# Designing a minibinder for a bacterial DUF1801 domain-containing protein

Target sequence: MAEKTSSKPAKVAKEPDAKRGAAKPRQSTAKPSARKPAATKDAKPTLLSGGNPQIAKGDGDAPVQAYIAAMPGWKSDVGRRLDALIVRTVPGVRKAVKWNSPFYGVEGQGWFLAYHCFTKYIKVTFFRGASLSPLPPVESKDKNTRYFHIHEGEQLDEELVASWIRQASELPGWMS

Starting binder: MSSDKEQIKELFEELFSEEIKYLKSENKAFLKKFYEKFKNMTGDDLKRLKDFMMSYIIQSDDFEKFVESLKKEFQ

All structures and binding effects described here come from computation, not measurement.

## 1. S2→E + S55→G

What happens when the starting binder takes S2→E near its N-terminus and S55→G in helix 3?

Prediction: The pair is expected to enhance affinity, and this design becomes the parent, the best so far and the base for further mutations. Position 2 makes no lasting contact either way. S55 rests against target W99, whereas glycine only grazes it. Binder M54 loses contact with W99, but binder D51 gains a hydrogen bond to it. Removing the side chain may let the helix settle more comfortably against the tryptophan.

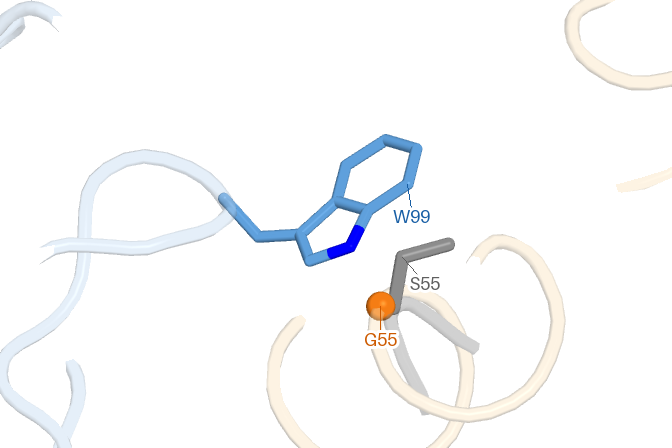
S55→G beside target W99, with the old side chain gray, the new one orange and target residues blue. The close-ups each come from a single predicted structure, whose polar contacts are dashed; the text counts only contacts that most of the models share.

## 2. K50→R + Q59→A

How does helix 3 respond to K50→R + Q59→A?

Prediction: Predicted binding is weaker, so the parent stays. Like lysine, R50 lies against target W174 and hydrogen-bonds to the M175 backbone, and A59 keeps glutamine's contact with target H116. Binder D51 loses packing and a hydrogen bond with target W99, and binder M54 leaves target K98. The cost may lie in these indirect changes.

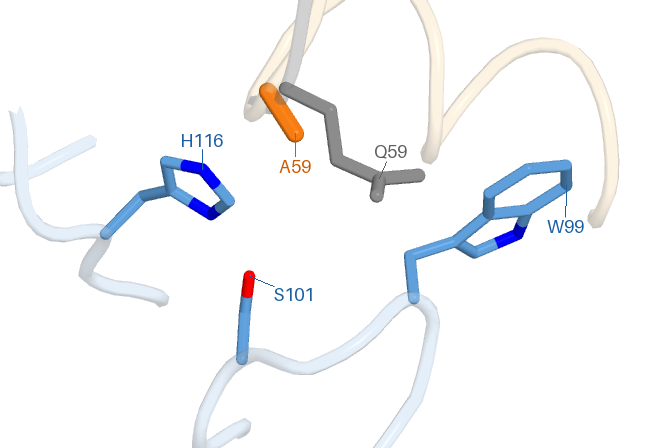
Q59→A near target W99, S101 and H116, with the old binder overlaid on the new pose.

## 3. G55→L + I58→A

What if helix 3 gains bulk at one site and sheds it at another, with G55→L + I58→A?

Prediction: This is expected to reduce affinity sharply, and neither mutation is kept. Binder I58 fills a largely hydrophobic patch formed by target F103, T125 and F127, but alanine reaches only F127. L55 presses on target W99, while binder D51 loses its hydrogen bonds to W99 and its salt bridge to target K98. An underfilled patch and crowding at W99 could both contribute.

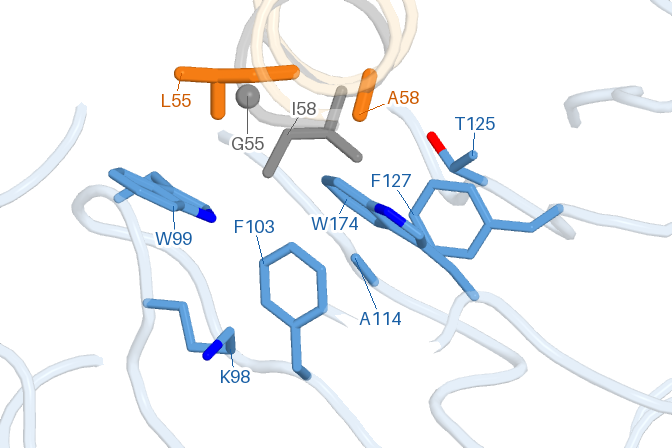
G55→L and I58→A among target K98, W99, F103, T125 and F127.

## 4. E10→L + D61→E

Does it matter if the binder takes E10→L in helix 1 and D61→E in the loop after helix 3?

Prediction: Predicted binding is essentially unchanged, and the parent remains. Leucine gives up E10's salt bridge with target K143, while position 61 trades a faint contact with target K141 for one with F118. The salt bridge seems dispensable, as exposed charge pairs often are.

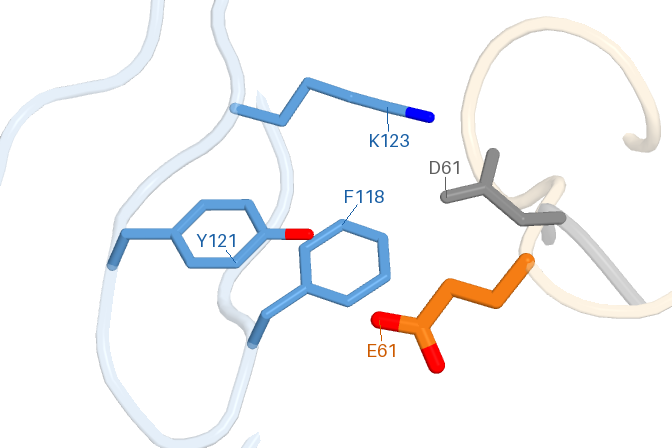
D61→E near target F118, Y121 and K123.

## 5. L11→W + E19→D + I58→A

What follows from L11→W + E19→D in helix 1, together with I58→A?

Prediction: The trio is expected to hurt and is dropped. The binder shifts on the target, and W11 only brushes target D142, which leucine packs against. The shorter D19 keeps the salt bridge to target K141 but loses the packing. A58 again misses target F103 and T125, adding to the suspicion that alanine is too small here.

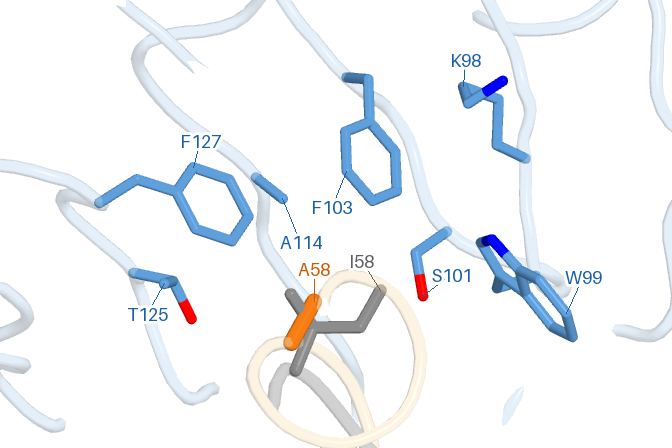
I58→A near target F103, A114, T125 and F127.

## 6. L11→Y + L15→W

How do two aromatics fare in helix 1, with L11→Y + L15→W?

Prediction: Affinity is expected to fall, so both leucines stay. Y11 hydrogen-bonds to target D142 and reaches W174, but W15 loses leucine's contact with target K141. A lysine's hydrocarbon stem offers a useful surface for packing, and losing it may outweigh the tyrosine's new contacts.

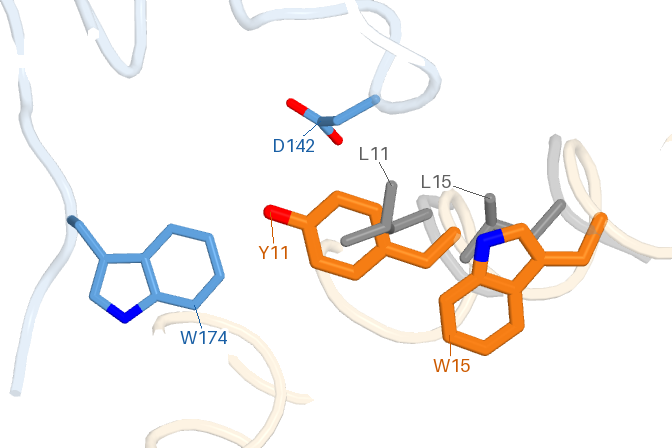
L11→Y and L15→W with target D142 and W174, the old binder overlaid on the new pose.

## 7. K50→I + F52→I

What is the effect of two isoleucines in helix 3, K50→I + F52→I?

Prediction: Little change in affinity is expected, and the parent is retained. I50 still contacts target W174, though it cannot make lysine's hydrogen bond to the M175 backbone. I52 takes over phenylalanine's packing against target W99. The pose moves, bringing binder I8 onto W174, which may offset the lost bond.

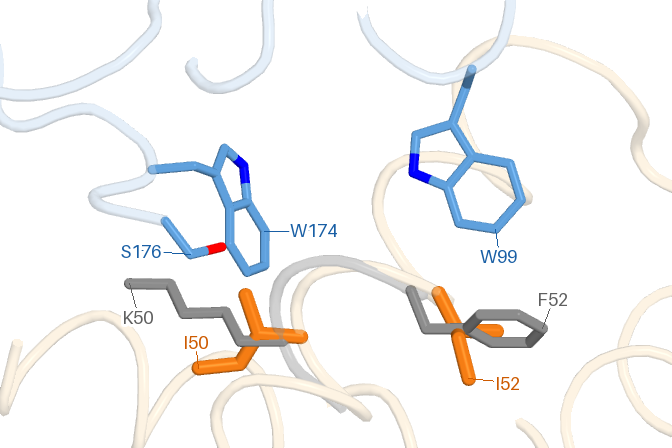
K50→I and F52→I near target W99, W174 and S176, with the old binder overlaid on the new pose.

## 8. M54→I + G55→I

And if the isoleucines go in at neighboring sites, as M54→I + G55→I?

Prediction: Predicted binding weakens, and the design is set aside. I54 keeps methionine's contacts with target F103, F127 and W174 but exchanges K98 for W99. I55 also leans on W99. As with leucine at 55, binder D51 loses its salt bridge to K98 and its hydrogen bonds to W99, suggesting that bulk here displaces it.

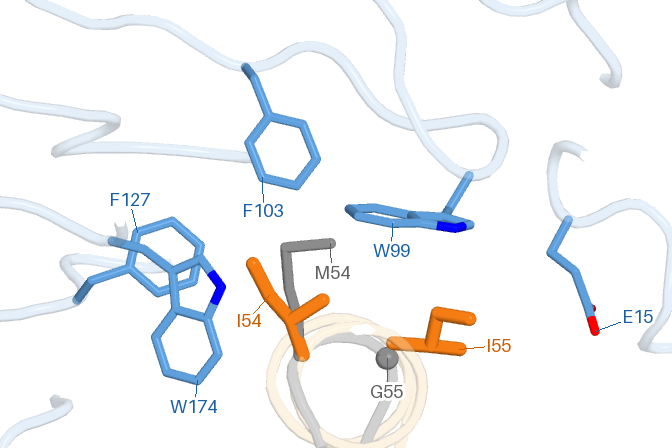
M54→I and G55→I among target W99, F103, F127 and W174, with the old binder overlaid on the new pose.

## 9. F52→Y + D61→W

What do F52→Y in helix 3 and D61→W in the following loop do together?

Prediction: The pair is expected to be about neutral and is not carried forward. Y52 meets target W99 as phenylalanine does, and W61 joins it there. Binder M53 gains contact with target W174, but the salt bridge from binder D51 to target K98 disappears. The extra aromatic contact brings no evident net benefit.

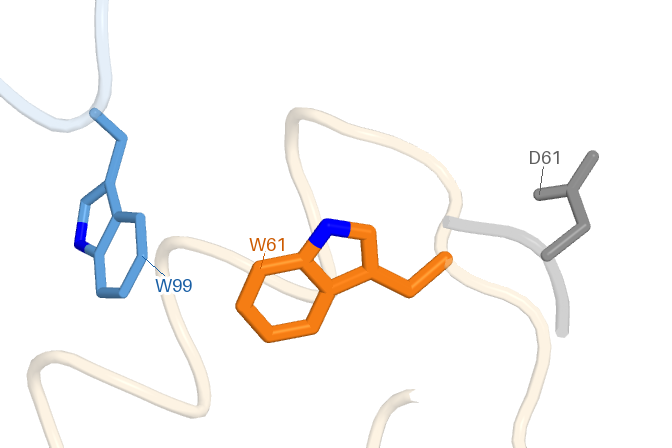
D61→W beside target W99, with the old binder overlaid on the new pose.

## 10. G55→D + I57→V

How does the binder fare with G55→D + I57→V in helix 3?

Prediction: Predicted binding is far weaker, and the parent stands. In the parent, I57 contacts target F127, D142, T145 and W174, and G55 lies beside W99. The mutant cannot be placed reliably, so its contacts offer no explanation. A charge against the tryptophan or reduced packing at 57 are both plausible causes.

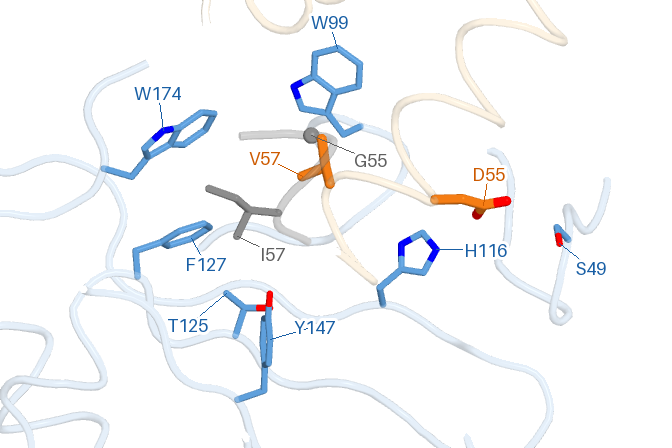
G55→D and I57→V with target W99, F127, Y147 and W174.

## 11. K50→R + I58→V

What comes of pairing K50→R with I58→V?

Prediction: Predicted binding is stronger, making this the new parent. R50 keeps lysine's contacts and adds a backbone hydrogen bond with target W174. V58 retains target F103 and F127, exchanges T125 for A114, and forms a backbone hydrogen bond with K123. Binder I57 also bonds to K123 and packs against target Y147. The smaller branched side chain may seat the helix closer, though arginine could share the credit.

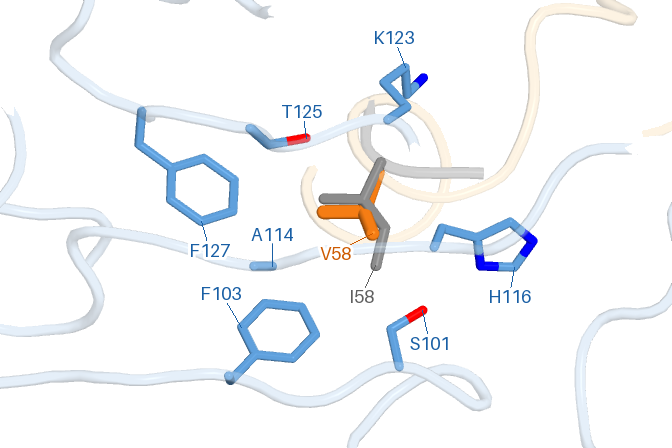
I58→V among target F103, A114, K123, T125 and F127.

## 12. E10→M + L15→I + V58→L

How does this parent respond to E10→M + L15→I in helix 1, plus V58→L?

Prediction: A large loss of affinity is expected, so none is adopted. Position 10 has no stable contact before or after, and I15 loses leucine's hold on target K141. L58 keeps target F103 and gains T125 but leaves A114 and F127, while binder I57 loses its packing on target Y147. Since the isomeric isoleucine does reach F127, shape may matter at 58 as much as size.

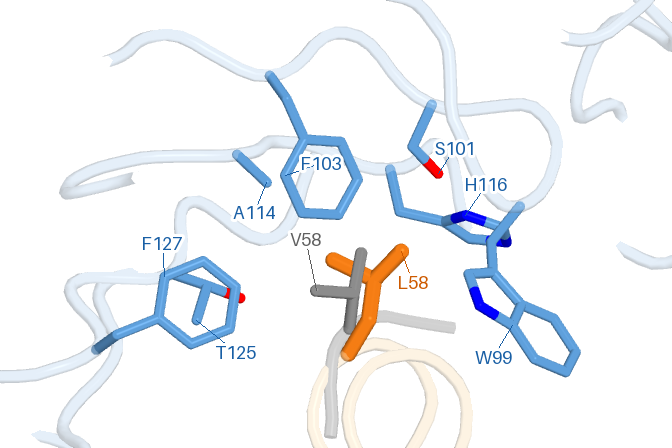
V58→L near target F103, A114, T125 and F127.

## 13. I8→L + G55→Q

What about I8→L in helix 1 with the polar G55→Q in helix 3?

Prediction: These mutations are expected to hurt badly and are discarded. L8 loses isoleucine's contact with target W174. Q55 packs against target W99, and backbone hydrogen bonds vanish from binder D51 to W99 and from binder R50 to W174. Crowding at 55 again fits, whether the side chain is polar or hydrophobic.

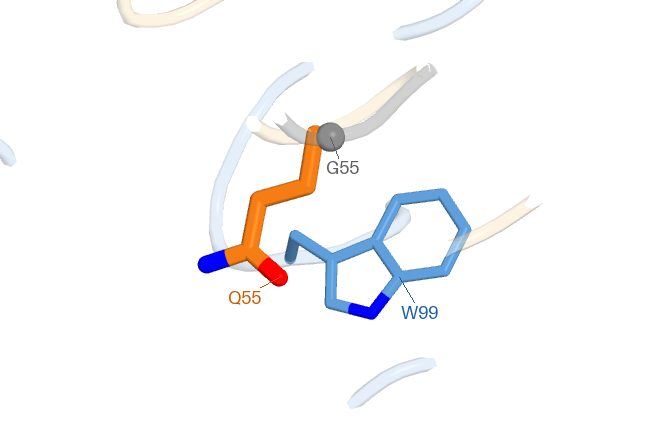
G55→Q beside target W99.

## 14. I8→V + L11→I

Do the conservative helix 1 mutations I8→V + L11→I make a difference?

Prediction: They are expected to reduce affinity, and the parent is kept. The pose shifts, and V8 no longer reaches target W174. I11 keeps target D142 but trades K141 for W174. Helix 1 may be sliding toward the space left by the shorter valine.

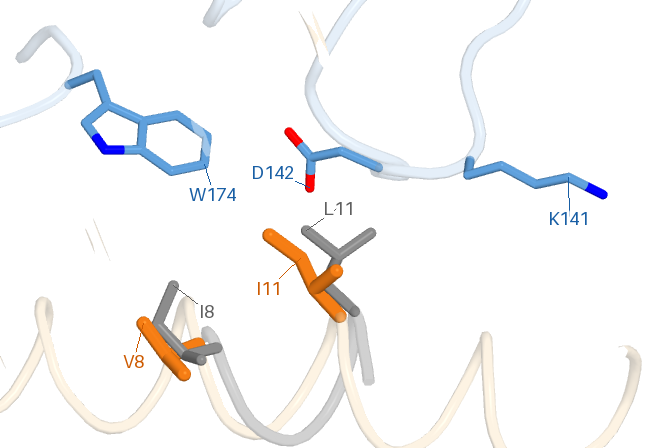
I8→V and L11→I near target K141, D142 and W174.

## 15. R50→L + M54→L

How does helix 3 fare with two leucines, R50→L + M54→L?

Prediction: Predicted binding drops, so both are left behind. L50 packs against target W174 and S176 but lacks arginine's hydrogen bonds. The flexible M54 touches target K98, F103, W111, F127, W174 and S176, whereas leucine retains only F127 and W174. Binder E14 also approaches the like-charged target D142. Because isoleucine at 50 appears tolerated in design 7, the lost methionine is the likelier cause.

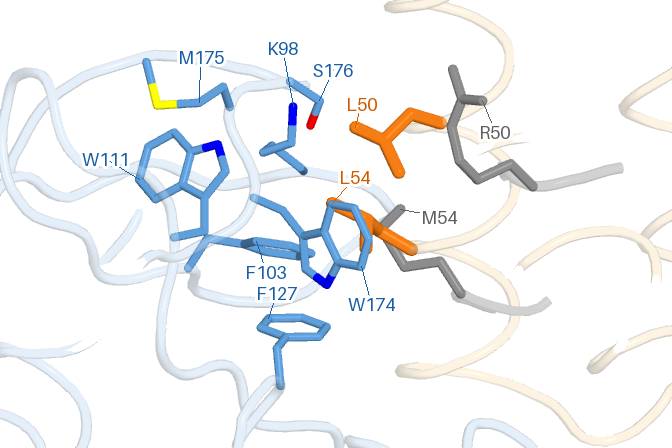
R50→L and M54→L among target K98, F103, W111, F127, W174 and M175.

## 16. E2→S + S17→K

What happens with E2→S, which restores the starting residue, and S17→K in helix 1?

Prediction: Predicted affinity holds about level, and the parent is unchanged. Neither position has a lasting target contact before or after. This supports the inference that glycine at 55 accounts for the gain in design 1.

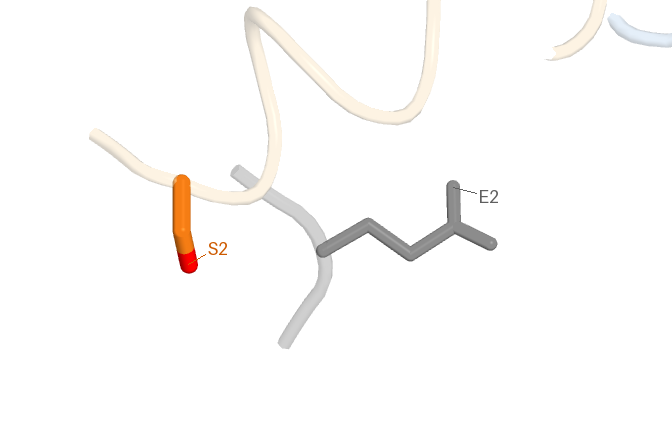
E2→S with no target residue close enough to draw, the old binder overlaid on the new pose.

## 17. L11→I + E14→V + Q59→A

What results from L11→I + E14→V in helix 1, combined with Q59→A in helix 3?

Prediction: The combination is expected to help and becomes the parent. I11 keeps leucine's contacts with target K141 and D142, and V14 packs against K141, which glutamate only skims. A59 gives up target W99 but stays on H116, adding a backbone hydrogen bond. Binder R50 loses its backbone bond to target W174. Valine may suit the lysine's stem while removing a negative charge near D142, but its effect is not isolated. L11→I and Q59→A each appear in an earlier design with weaker predicted binding, so context seems to matter.

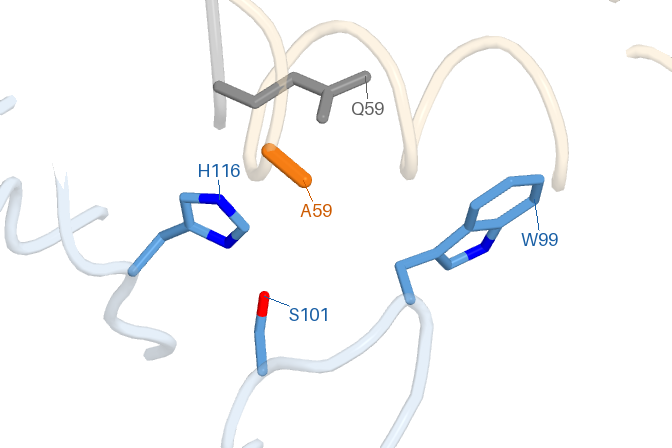
Q59→A near target W99, S101 and H116.

## What the predictions favor

Design 17 is the best overall, with a confidently modelled interface and far stronger predicted binding than the start. It carries S2→E + L11→I + E14→V + K50→R + S55→G + I58→V + Q59→A.

Final binder: MESDKEQIKEIFEVLFSEEIKYLKSENKAFLKKFYEKFKNMTGDDLKRLRDFMMGYIVASDDFEKFVESLKKEFQ

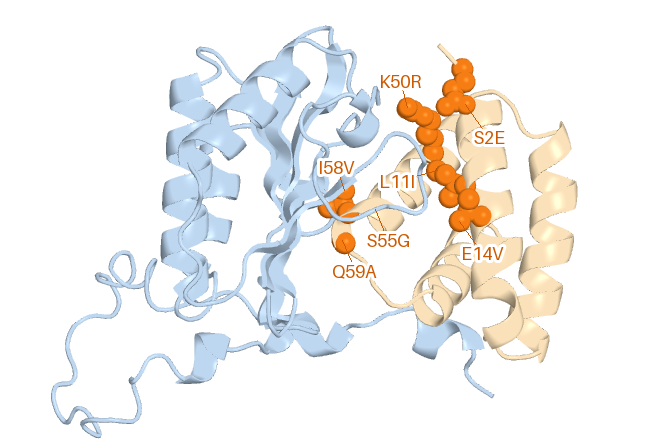
The whole final complex, with the target pale blue, the binder pale orange and side chains that differ from the start as orange spheres.

Mutations are always tested in groups, so preferences at single positions are inferences. Binder helix 3 carries the core of the interface. The predictions favor flexible methionine at 54 against target F103, F127 and W174, isoleucine at 57 beside T145 and Y147, and a compact, beta-branched valine at 58 against F103, A114 and F127. Glycine at 55 appears to leave room for target W99 and its hydrogen bonds with binder D51. Arginine at 50 can pack on W174 while bonding to the M175 backbone, and alanine at 59 suffices against H116.

On helix 1, the predictions favor moderate aliphatic side chains around target K141: I11, V14 and L15, with E18 and E19 supplying salt bridges. Binder positions 2, 10, 17, 52 and 61 appear more tolerant.

They argue against larger or charged side chains at 55, alanine or leucine at 58, branched replacements for M54, aromatics at 11, and replacing I8 or L15. Above all, this target appears to want a close fit on its aromatic patch and free space beside W99.